Side-chain replacements in a minibinder against a rice Pol polyprotein domain

The target is a protein from Oryza (rice), annotated as containing a beta-barrel domain like that of the retrovirus-related Pol polyprotein from transposon TNT 1-94. Its binding site combines beta strands, neighbouring loops and part of a helix.

Target sequence: MASSASWPALGVSPEEAGKGKWYIATAATNHMTNDKSLISDLKPVADGRNIIADGNGAGLKVQGRGAVNTETVVLPAEVWYVPEIDENLVSVDQLNELGLSISIGRGVCTVTRVSDGSVVGKARRSGGVYEVEFLKVPLN

Starting binder, 78 residues: SRFAGISREGLLAELARAEEEFERRRGIIPPTHDDFDYLFDLFGALDELLDEGEVSEAEYEEVNRRIQALGDEVLRAN

In silico complex, binder last:
Amino acid sequence: MASSASWPALGVSPEEAGKGKWYIATAATNHMTNDKSLISDLKPVADGRNIIADGNGAGLKVQGRGAVNTETVVLPAEVWYVPEIDENLVSVDQLNELGLSISIGRGVCTVTRVSDGSVVGKARRSGGVYEVEFLKVPLN
Amino acid sequence: SRFAGISREGLLAELARAEEEFERRRGIIPPTHDDFDYLFDLFGALDELLDEGEVSEAEYEEVNRRIQALGDEVLRAN
């Protein structure tokens, strides 16, 4: 069953999911997007970096990294460009490393800065996954 | 979800077991990505039970608080 192309196993159609939507991902070490146009200041990554994101046995190649700054999603660093993933992913690990915490209740995932309690993001459960409504990760 | 179709009683038992396991691991075994997935599945199962009327609002809040406490531990230890 580890052959799913979605990461984590998302229940939305590829066309709908590929329209700039972002999902909270518990298994991703980095934020990722399949849309190069969302990344500013795209820089190369070390050769040979692969991720096993889709479970089909083939690694997905990370082809760049940078920042994302859109109206609803701001991820200021270390977003990987991975053209072969099905969806844009927000990494729980990276949020935690930046001093952001996650709470979940009543189908809503809320992202809060630990230092001052401010809400920086929200995602809503749909089909067993949390689709980001907004997420503005602050610079430090 | 690993908990699809779980009963109210099953979820409570599973949560109690998880609380004991996380306490046993504390400071010994660091959390993993599977721990995050596990907790997300617990939240989802609880939300489904609420939607189906199998837990009261008061019980929902208590159980949600317990799952959140595990999540805080996983994030803090990460």

On the target, the strands contribute Ile24, Ile102 through Gly105, Arg125 and Tyr130. The loops supply Thr26, Ala27, Thr29, Arg106 and Gly107, and the helical part adds Val92, Asp93 and Asn96. The binder faces this surface with its second and third helices.

Every structure and effect on binding described here is computed, not measured. Each design is compared with the parent sequence, meaning the best binder up to that point, and its replacements carry forward only if it becomes the new parent.

1. Problem: What does F36I, in the binder's second helix, do to predicted binding? Solution: It is predicted to strengthen binding greatly, and this design becomes the parent sequence. Isoleucine rests against the target's Thr26 and Val92, just as phenylalanine does, while the binder's His33 loses a hydrogen bond to the backbone of target Thr26. These contacts do not explain the gain, though a smaller, branched hydrophobic side chain may fit the patch more comfortably.

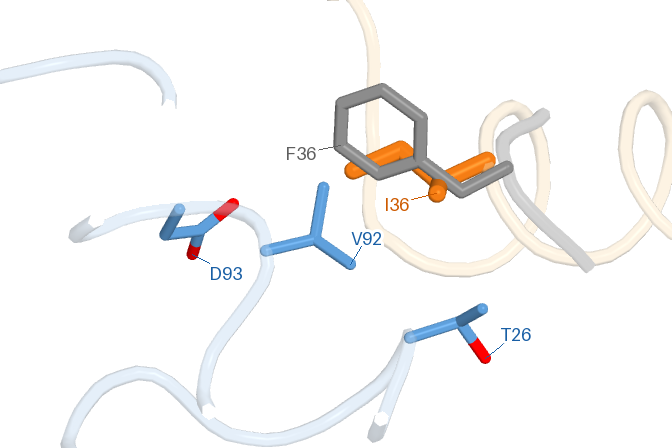
F36I beside target Thr26, Val92 and Asp93, with the old side chain gray, the new one orange and target residues blue. Dashes in these pictures mark polar contacts in a single prediction; the text goes by what most predictions agree on, which may be fewer bonds.

2. Problem: How does the design with D37V, one position along, fare? Solution: It is far less likely to bind, by the model. The parent's Asp37 hydrogen-bonds to target Thr26, whereas the valine design cannot be placed reliably on the target. Valine has no polar side-chain atoms and is a poor helix former, and either property could contribute.

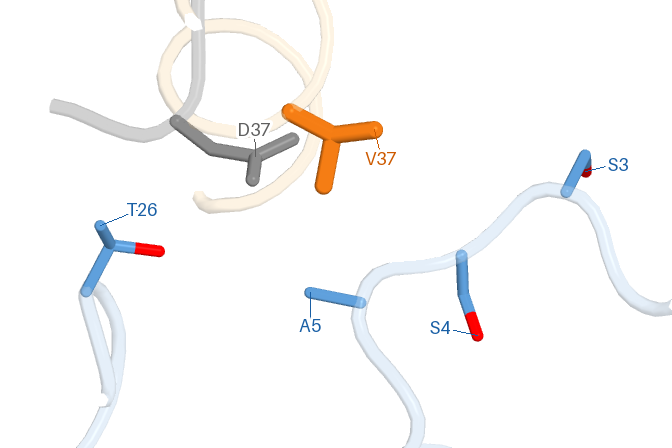
D37V with target Ser3, Ser4, Ala5 and Thr26.

3. Problem: What follows from D72H in the binder's third helix? Solution: The replacement is expected to hurt. Neither aspartate nor histidine keeps a consistent contact with the target here, so the contacts leave the result unexplained. An indirect effect of removing a negative charge is one possibility.

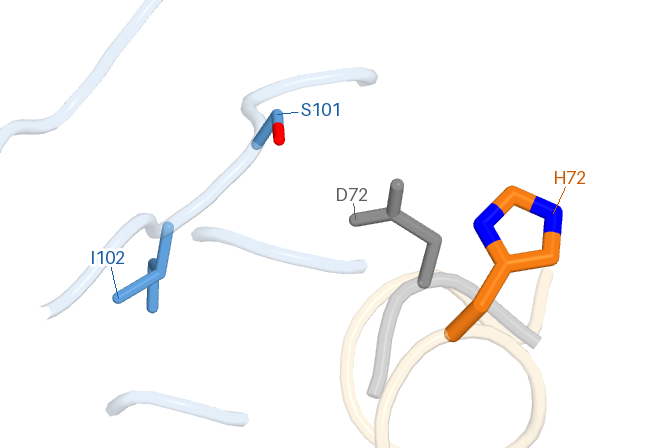
D72H with target Ser101 and Ile102.

4. Problem: Y60E exchanges an aromatic ring in the third helix for an acid. What is the effect? Solution: It is predicted to be severely damaging. The binder's Tyr60 lies against target Arg106 and hydrogen-bonds to its backbone, and with glutamate the model finds no dependable complex. An acid might seem a natural partner for arginine, but it probably cannot replace the ring's broad surface or the reach of its hydroxyl.

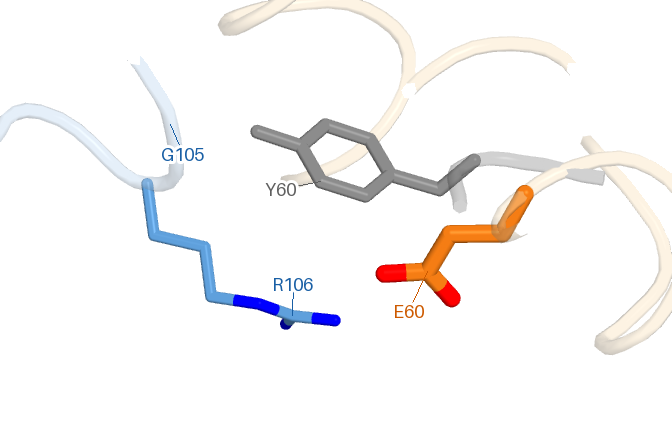
Y60E, overlaid on the parent's pose, with target Gly105 and Arg106.

5. Problem: Does L50R, in the second helix, help or hurt? Solution: It is expected to hurt a great deal. The binder's Leu50 only grazes target Arg106, yet the arginine design has no well-defined position on the target. A positive charge may repel Arg106, or losing leucine may disturb the packing between the binder's own helices.

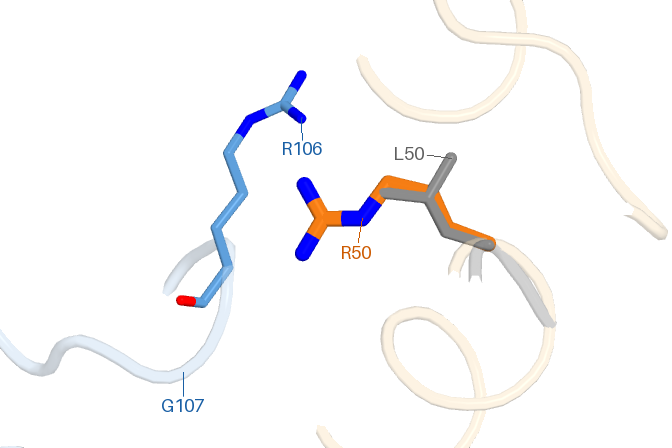
L50R, overlaid on the parent's pose, with target Arg106 and Gly107.

6. Problem: What happens when E61H puts histidine in the third helix? Solution: Binding is predicted to weaken. The binder's Glu61 forms a salt bridge with target Arg106, while histidine makes no lasting contact with the target. Being shorter and mostly uncharged at neutral pH, histidine is presumably a poorer partner for the arginine.

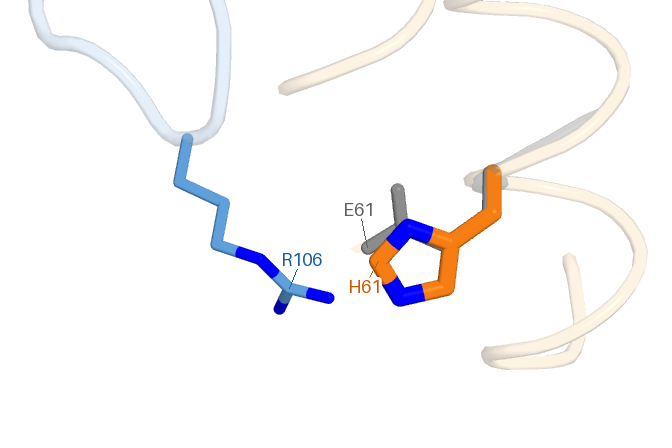
E61H near target Arg106, with the old binder overlaid on the new pose.

7. Problem: How does the pair D47Y/R76T compare with the parent sequence? Solution: By the model, this design is much less likely to bind. In the parent, Asp47 of the second helix sits against target Arg106 and hydrogen-bonds to the backbone of Arg106 and Gly107, while Arg76 of the third helix merely brushes target Asn96. The pair yields no trustworthy bound structure. Losing aspartate's hold on the loop seems the likelier cause, but the two replacements are not separated.

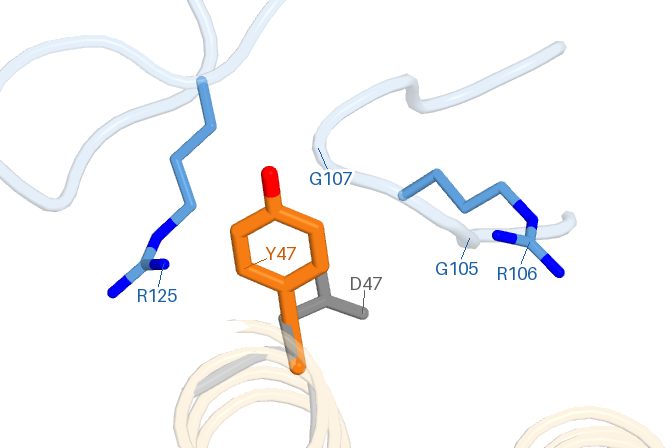
D47Y, overlaid on the parent's pose, with target Gly105, Arg106, Gly107 and Arg125.

8. Problem: D37E/E48D lengthens one acid in the second helix and shortens another. What results? Solution: The pair is predicted to be highly advantageous, and both replacements join Ile36 in the parent sequence. The binder's Glu37 only skims target Thr26, giving up aspartate's hydrogen bond. Its Asp48 forms a salt bridge with target Arg125, where Glu48 has no stable contact. The new bridge plausibly outweighs the lost bond, although neither replacement can be credited alone. Net charge is unchanged, which suggests that placement of the acids matters.

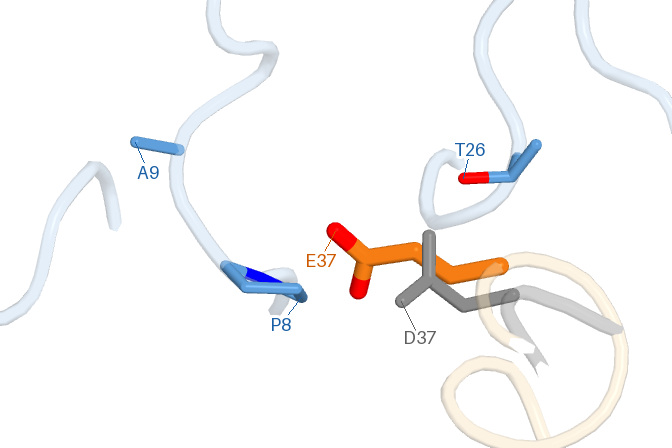
D37E with target Pro8, Ala9 and Thr26.

9. Problem: What is expected of I36F/L50R, both in the second helix? Solution: Together they are predicted to weaken binding sharply. The parent's Ile36 meets target Thr26 and Val92, and its Leu50 lightly touches target Arg106, but the new design has no reliable placement. The result agrees with designs 1 and 5, without showing how much each replacement costs here.

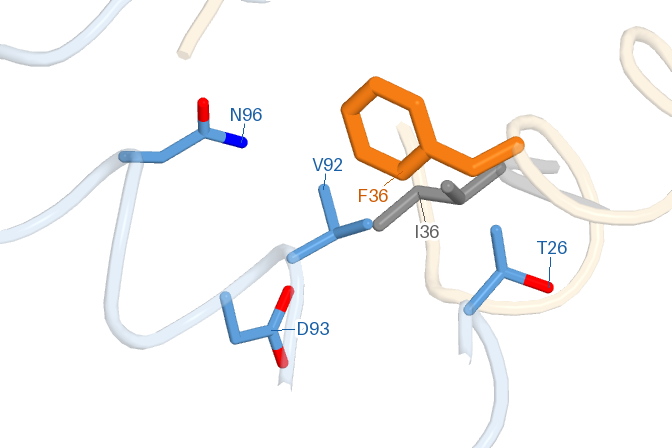
I36F with target Thr26, Val92, Asp93 and Asn96.

10. Problem: N78Q adds a methylene group to the binder's C-terminal residue. How does the prediction respond? Solution: The replacement is expected to help, and it is carried into the parent sequence. The binder's Asn78 scarcely reaches target Asn96, whereas Gln78 hydrogen-bonds to target Asp93 and Asn96. The binder's Leu75 also gains packing against Asn96. The extra length probably brings the same amide group within reach of these polar helix residues.

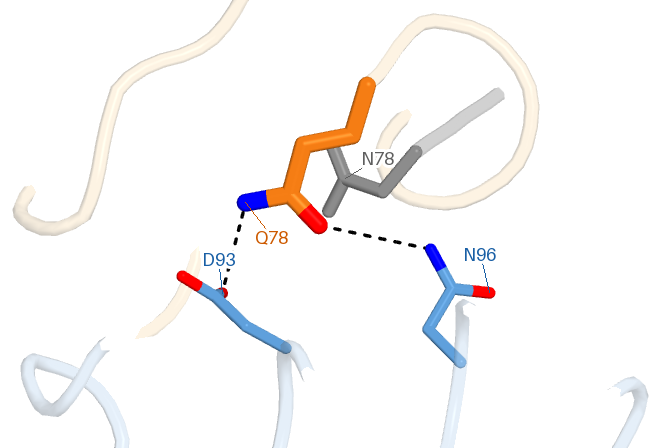
N78Q with target Asp93 and Asn96.

11. Problem: What does I36F do by itself in this parent? Solution: The design is less likely to bind, by the model. Either side chain contacts target Thr26 and Val92, but with phenylalanine the binder's Gln78 loses its hydrogen bonds to target Asp93 and Asn96. The larger ring may shift how the binder sits against the target's helix. Those bonds are unlikely to be the whole explanation, since design 1 favors isoleucine without Gln78.

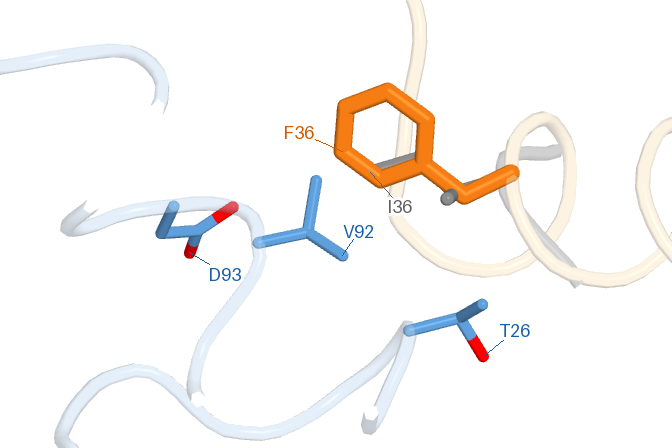
I36F with target Thr26, Val92 and Asp93.

12. Problem: How does Q68Y, in the third helix, affect the design? Solution: It is predicted to be very damaging. The binder's Gln68 hydrogen-bonds to the backbone of target Ile102 and Ile104 and lies against Ser103. Tyrosine keeps that packing but bonds to target Ser101 instead. Elsewhere, the binder's His33 loses its bond to the target's Ala27 backbone, Leu75 its packing on target Asn96, and Gln78 its bond to target Asp93. An amide, with separate donor and acceptor groups, suits an exposed strand backbone, and the bulky ring may displace the wider interface.

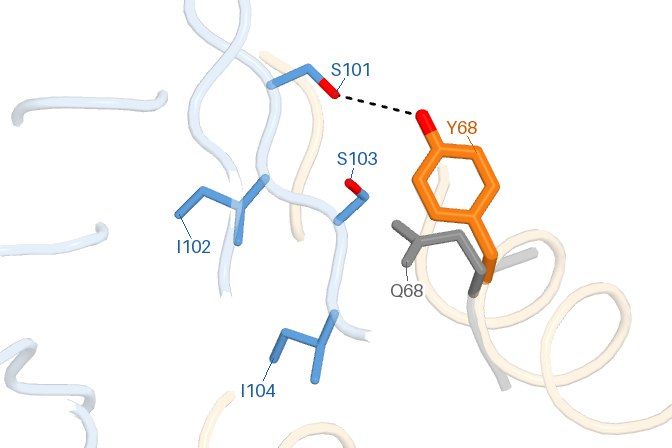
Q68Y with target Ser101, Ile102, Ser103 and Ile104.

13. Problem: G44K/D47R places two basic residues on the second helix. What is the outcome? Solution: A large loss of binding is predicted. The parent's Gly44 makes only glancing contact with target Arg125 and Tyr130, and its Asp47 bonds to the backbone of target Arg106 and Gly107. No convincing complex emerges for the new design. Repulsion from the target's arginines, crowding at binder position 44 and loss of aspartate's bonds are all plausible, and this pair cannot distinguish them.

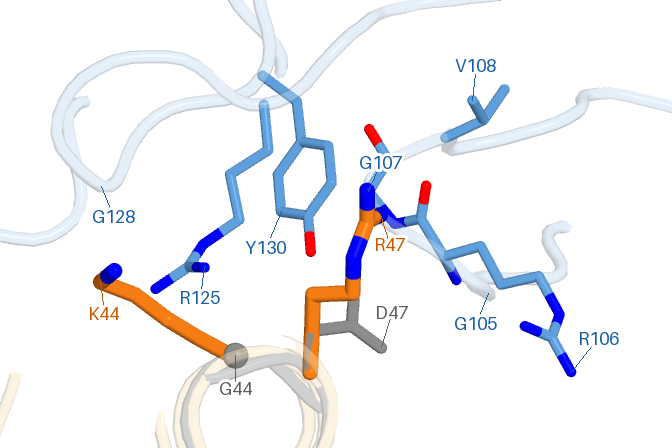
G44K/D47R, overlaid on the parent's pose, with target residues including Arg106, Gly107, Arg125 and Tyr130.

14. Problem: What comes of L75A, near the end of the third helix? Solution: It is expected to hurt badly. The binder's Leu75 presses against target Asn96 and hydrogen-bonds to it through its own backbone. Alanine still touches Asn96, but the backbone bond disappears, as does the bond from binder Gln78 to that residue. Leucine's bulk may hold the end of the helix where these polar contacts can form.

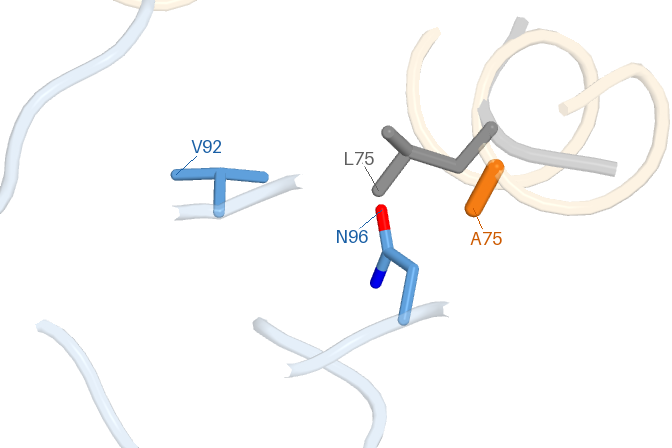
L75A with target Val92 and Asn96.

15. Problem: E57D shortens an acid in the third helix. How does it compare? Solution: It is predicted to be tolerated, with essentially no change, so the parent sequence keeps Glu57. Either acid forms a salt bridge with target Arg106, although in the new design the binder's Asp47 loses its bond to that arginine's backbone. The flexible arginine side chain can apparently meet a carboxylate at either length.

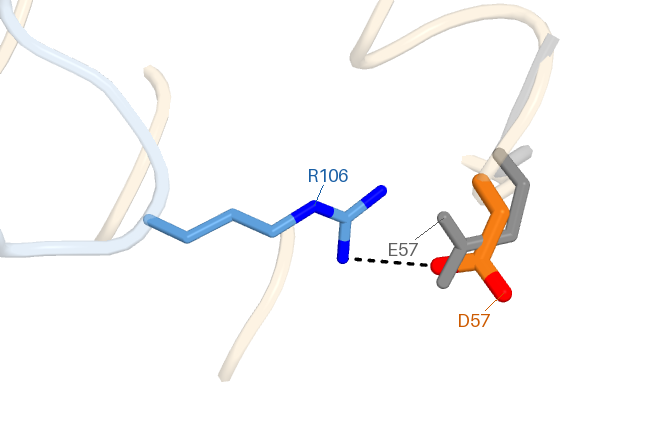
E57D with target Arg106.

16. Problem: What does tryptophan do in the second helix, as D48W? Solution: This replacement is predicted to weaken binding greatly. The salt bridge from binder Asp48 to target Arg125 is lost, and tryptophan finds no persistent contact in return. The binder's Gln78 also loses its bond to target Asn96. This supports a role for the bridge seen in design 8, though the ring's size may carry a cost of its own.

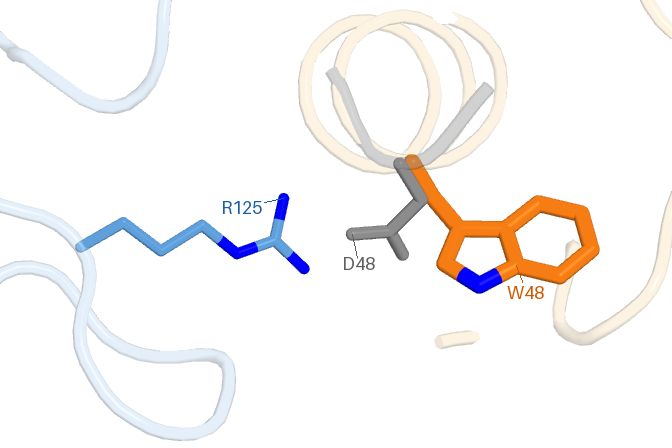
D48W with target Arg125.

17. Problem: How does F40N/L50R, in the second helix, fare? Solution: The model makes this design far less likely to bind. The parent's Phe40 nestles among target Ile24, Thr26, Ile104 and Tyr130, and its Leu50 just reaches target Arg106. With both replaced, the bound arrangement is uncertain. Small, polar asparagine seems ill suited to that largely hydrophobic patch, but L50R alone is very damaging in the prediction for design 5, so the cost of F40N is unknown.

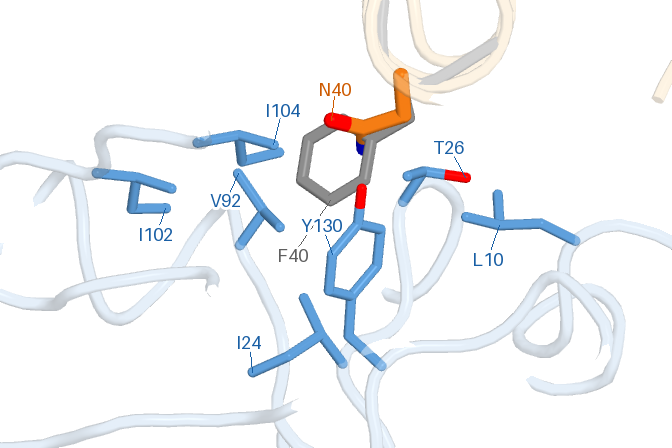
F40N, overlaid on the parent's pose, with target residues including Ile24, Thr26, Ile104 and Tyr130.

The best of the series is design 10, which carries F36I/D37E/E48D/N78Q. By the model it is far more likely to bind than the starting binder, and its interface is predicted with confidence.

Final sequence: SRFAGISREGLLAELARAEEEFERRRGIIPPTHDDIEYLFDLFGALDDLLDEGEVSEAEYEEVNRRIQALGDEVLRAQ

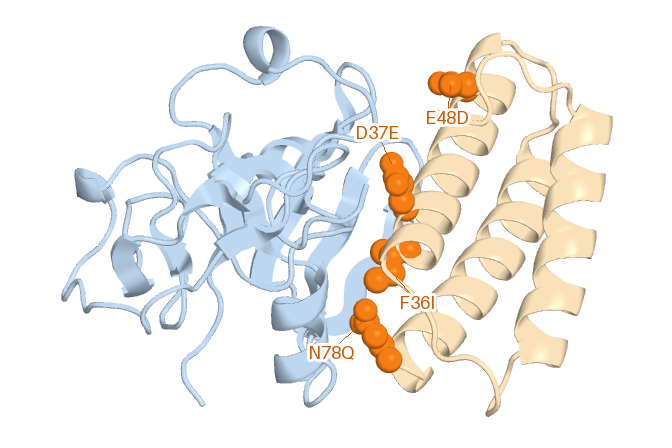
The whole final complex, with the target pale blue, the binder pale orange and the side chains that differ from the start as orange spheres.

The predictions favor a binder that offers acids to the target's arginines. Binder Asp48 pairs with target Arg125, while Glu61 and either acid at position 57 pair with target Arg106. The binder's Asp47 and Tyr60 hold the backbone of the loop carrying Arg106.

For nonpolar packing, the predictions prefer isoleucine to phenylalanine at binder position 36 and leucine to alanine at 75. The binder's Phe40 and Phe43 cover target Ile104, though neither is varied alone. Amides suit the polar parts of the site: binder Gln68 and the untested Asn64 bond to the target's strand backbone, and Gln78 reaches target Asp93 and Asn96. The binder's His33, also untested, bonds to target Ala27 and Asp93.

The predictions disfavor arginine at binder position 50, basic residues at 44 and 47 together, and large aromatic rings in place of Asp48 or Gln68. They also argue against valine at 37, glutamate at 60 and histidine at 61 or 72. Overall, they favor a hydrophobic centre bordered by acids and amides of the right length to meet their partners.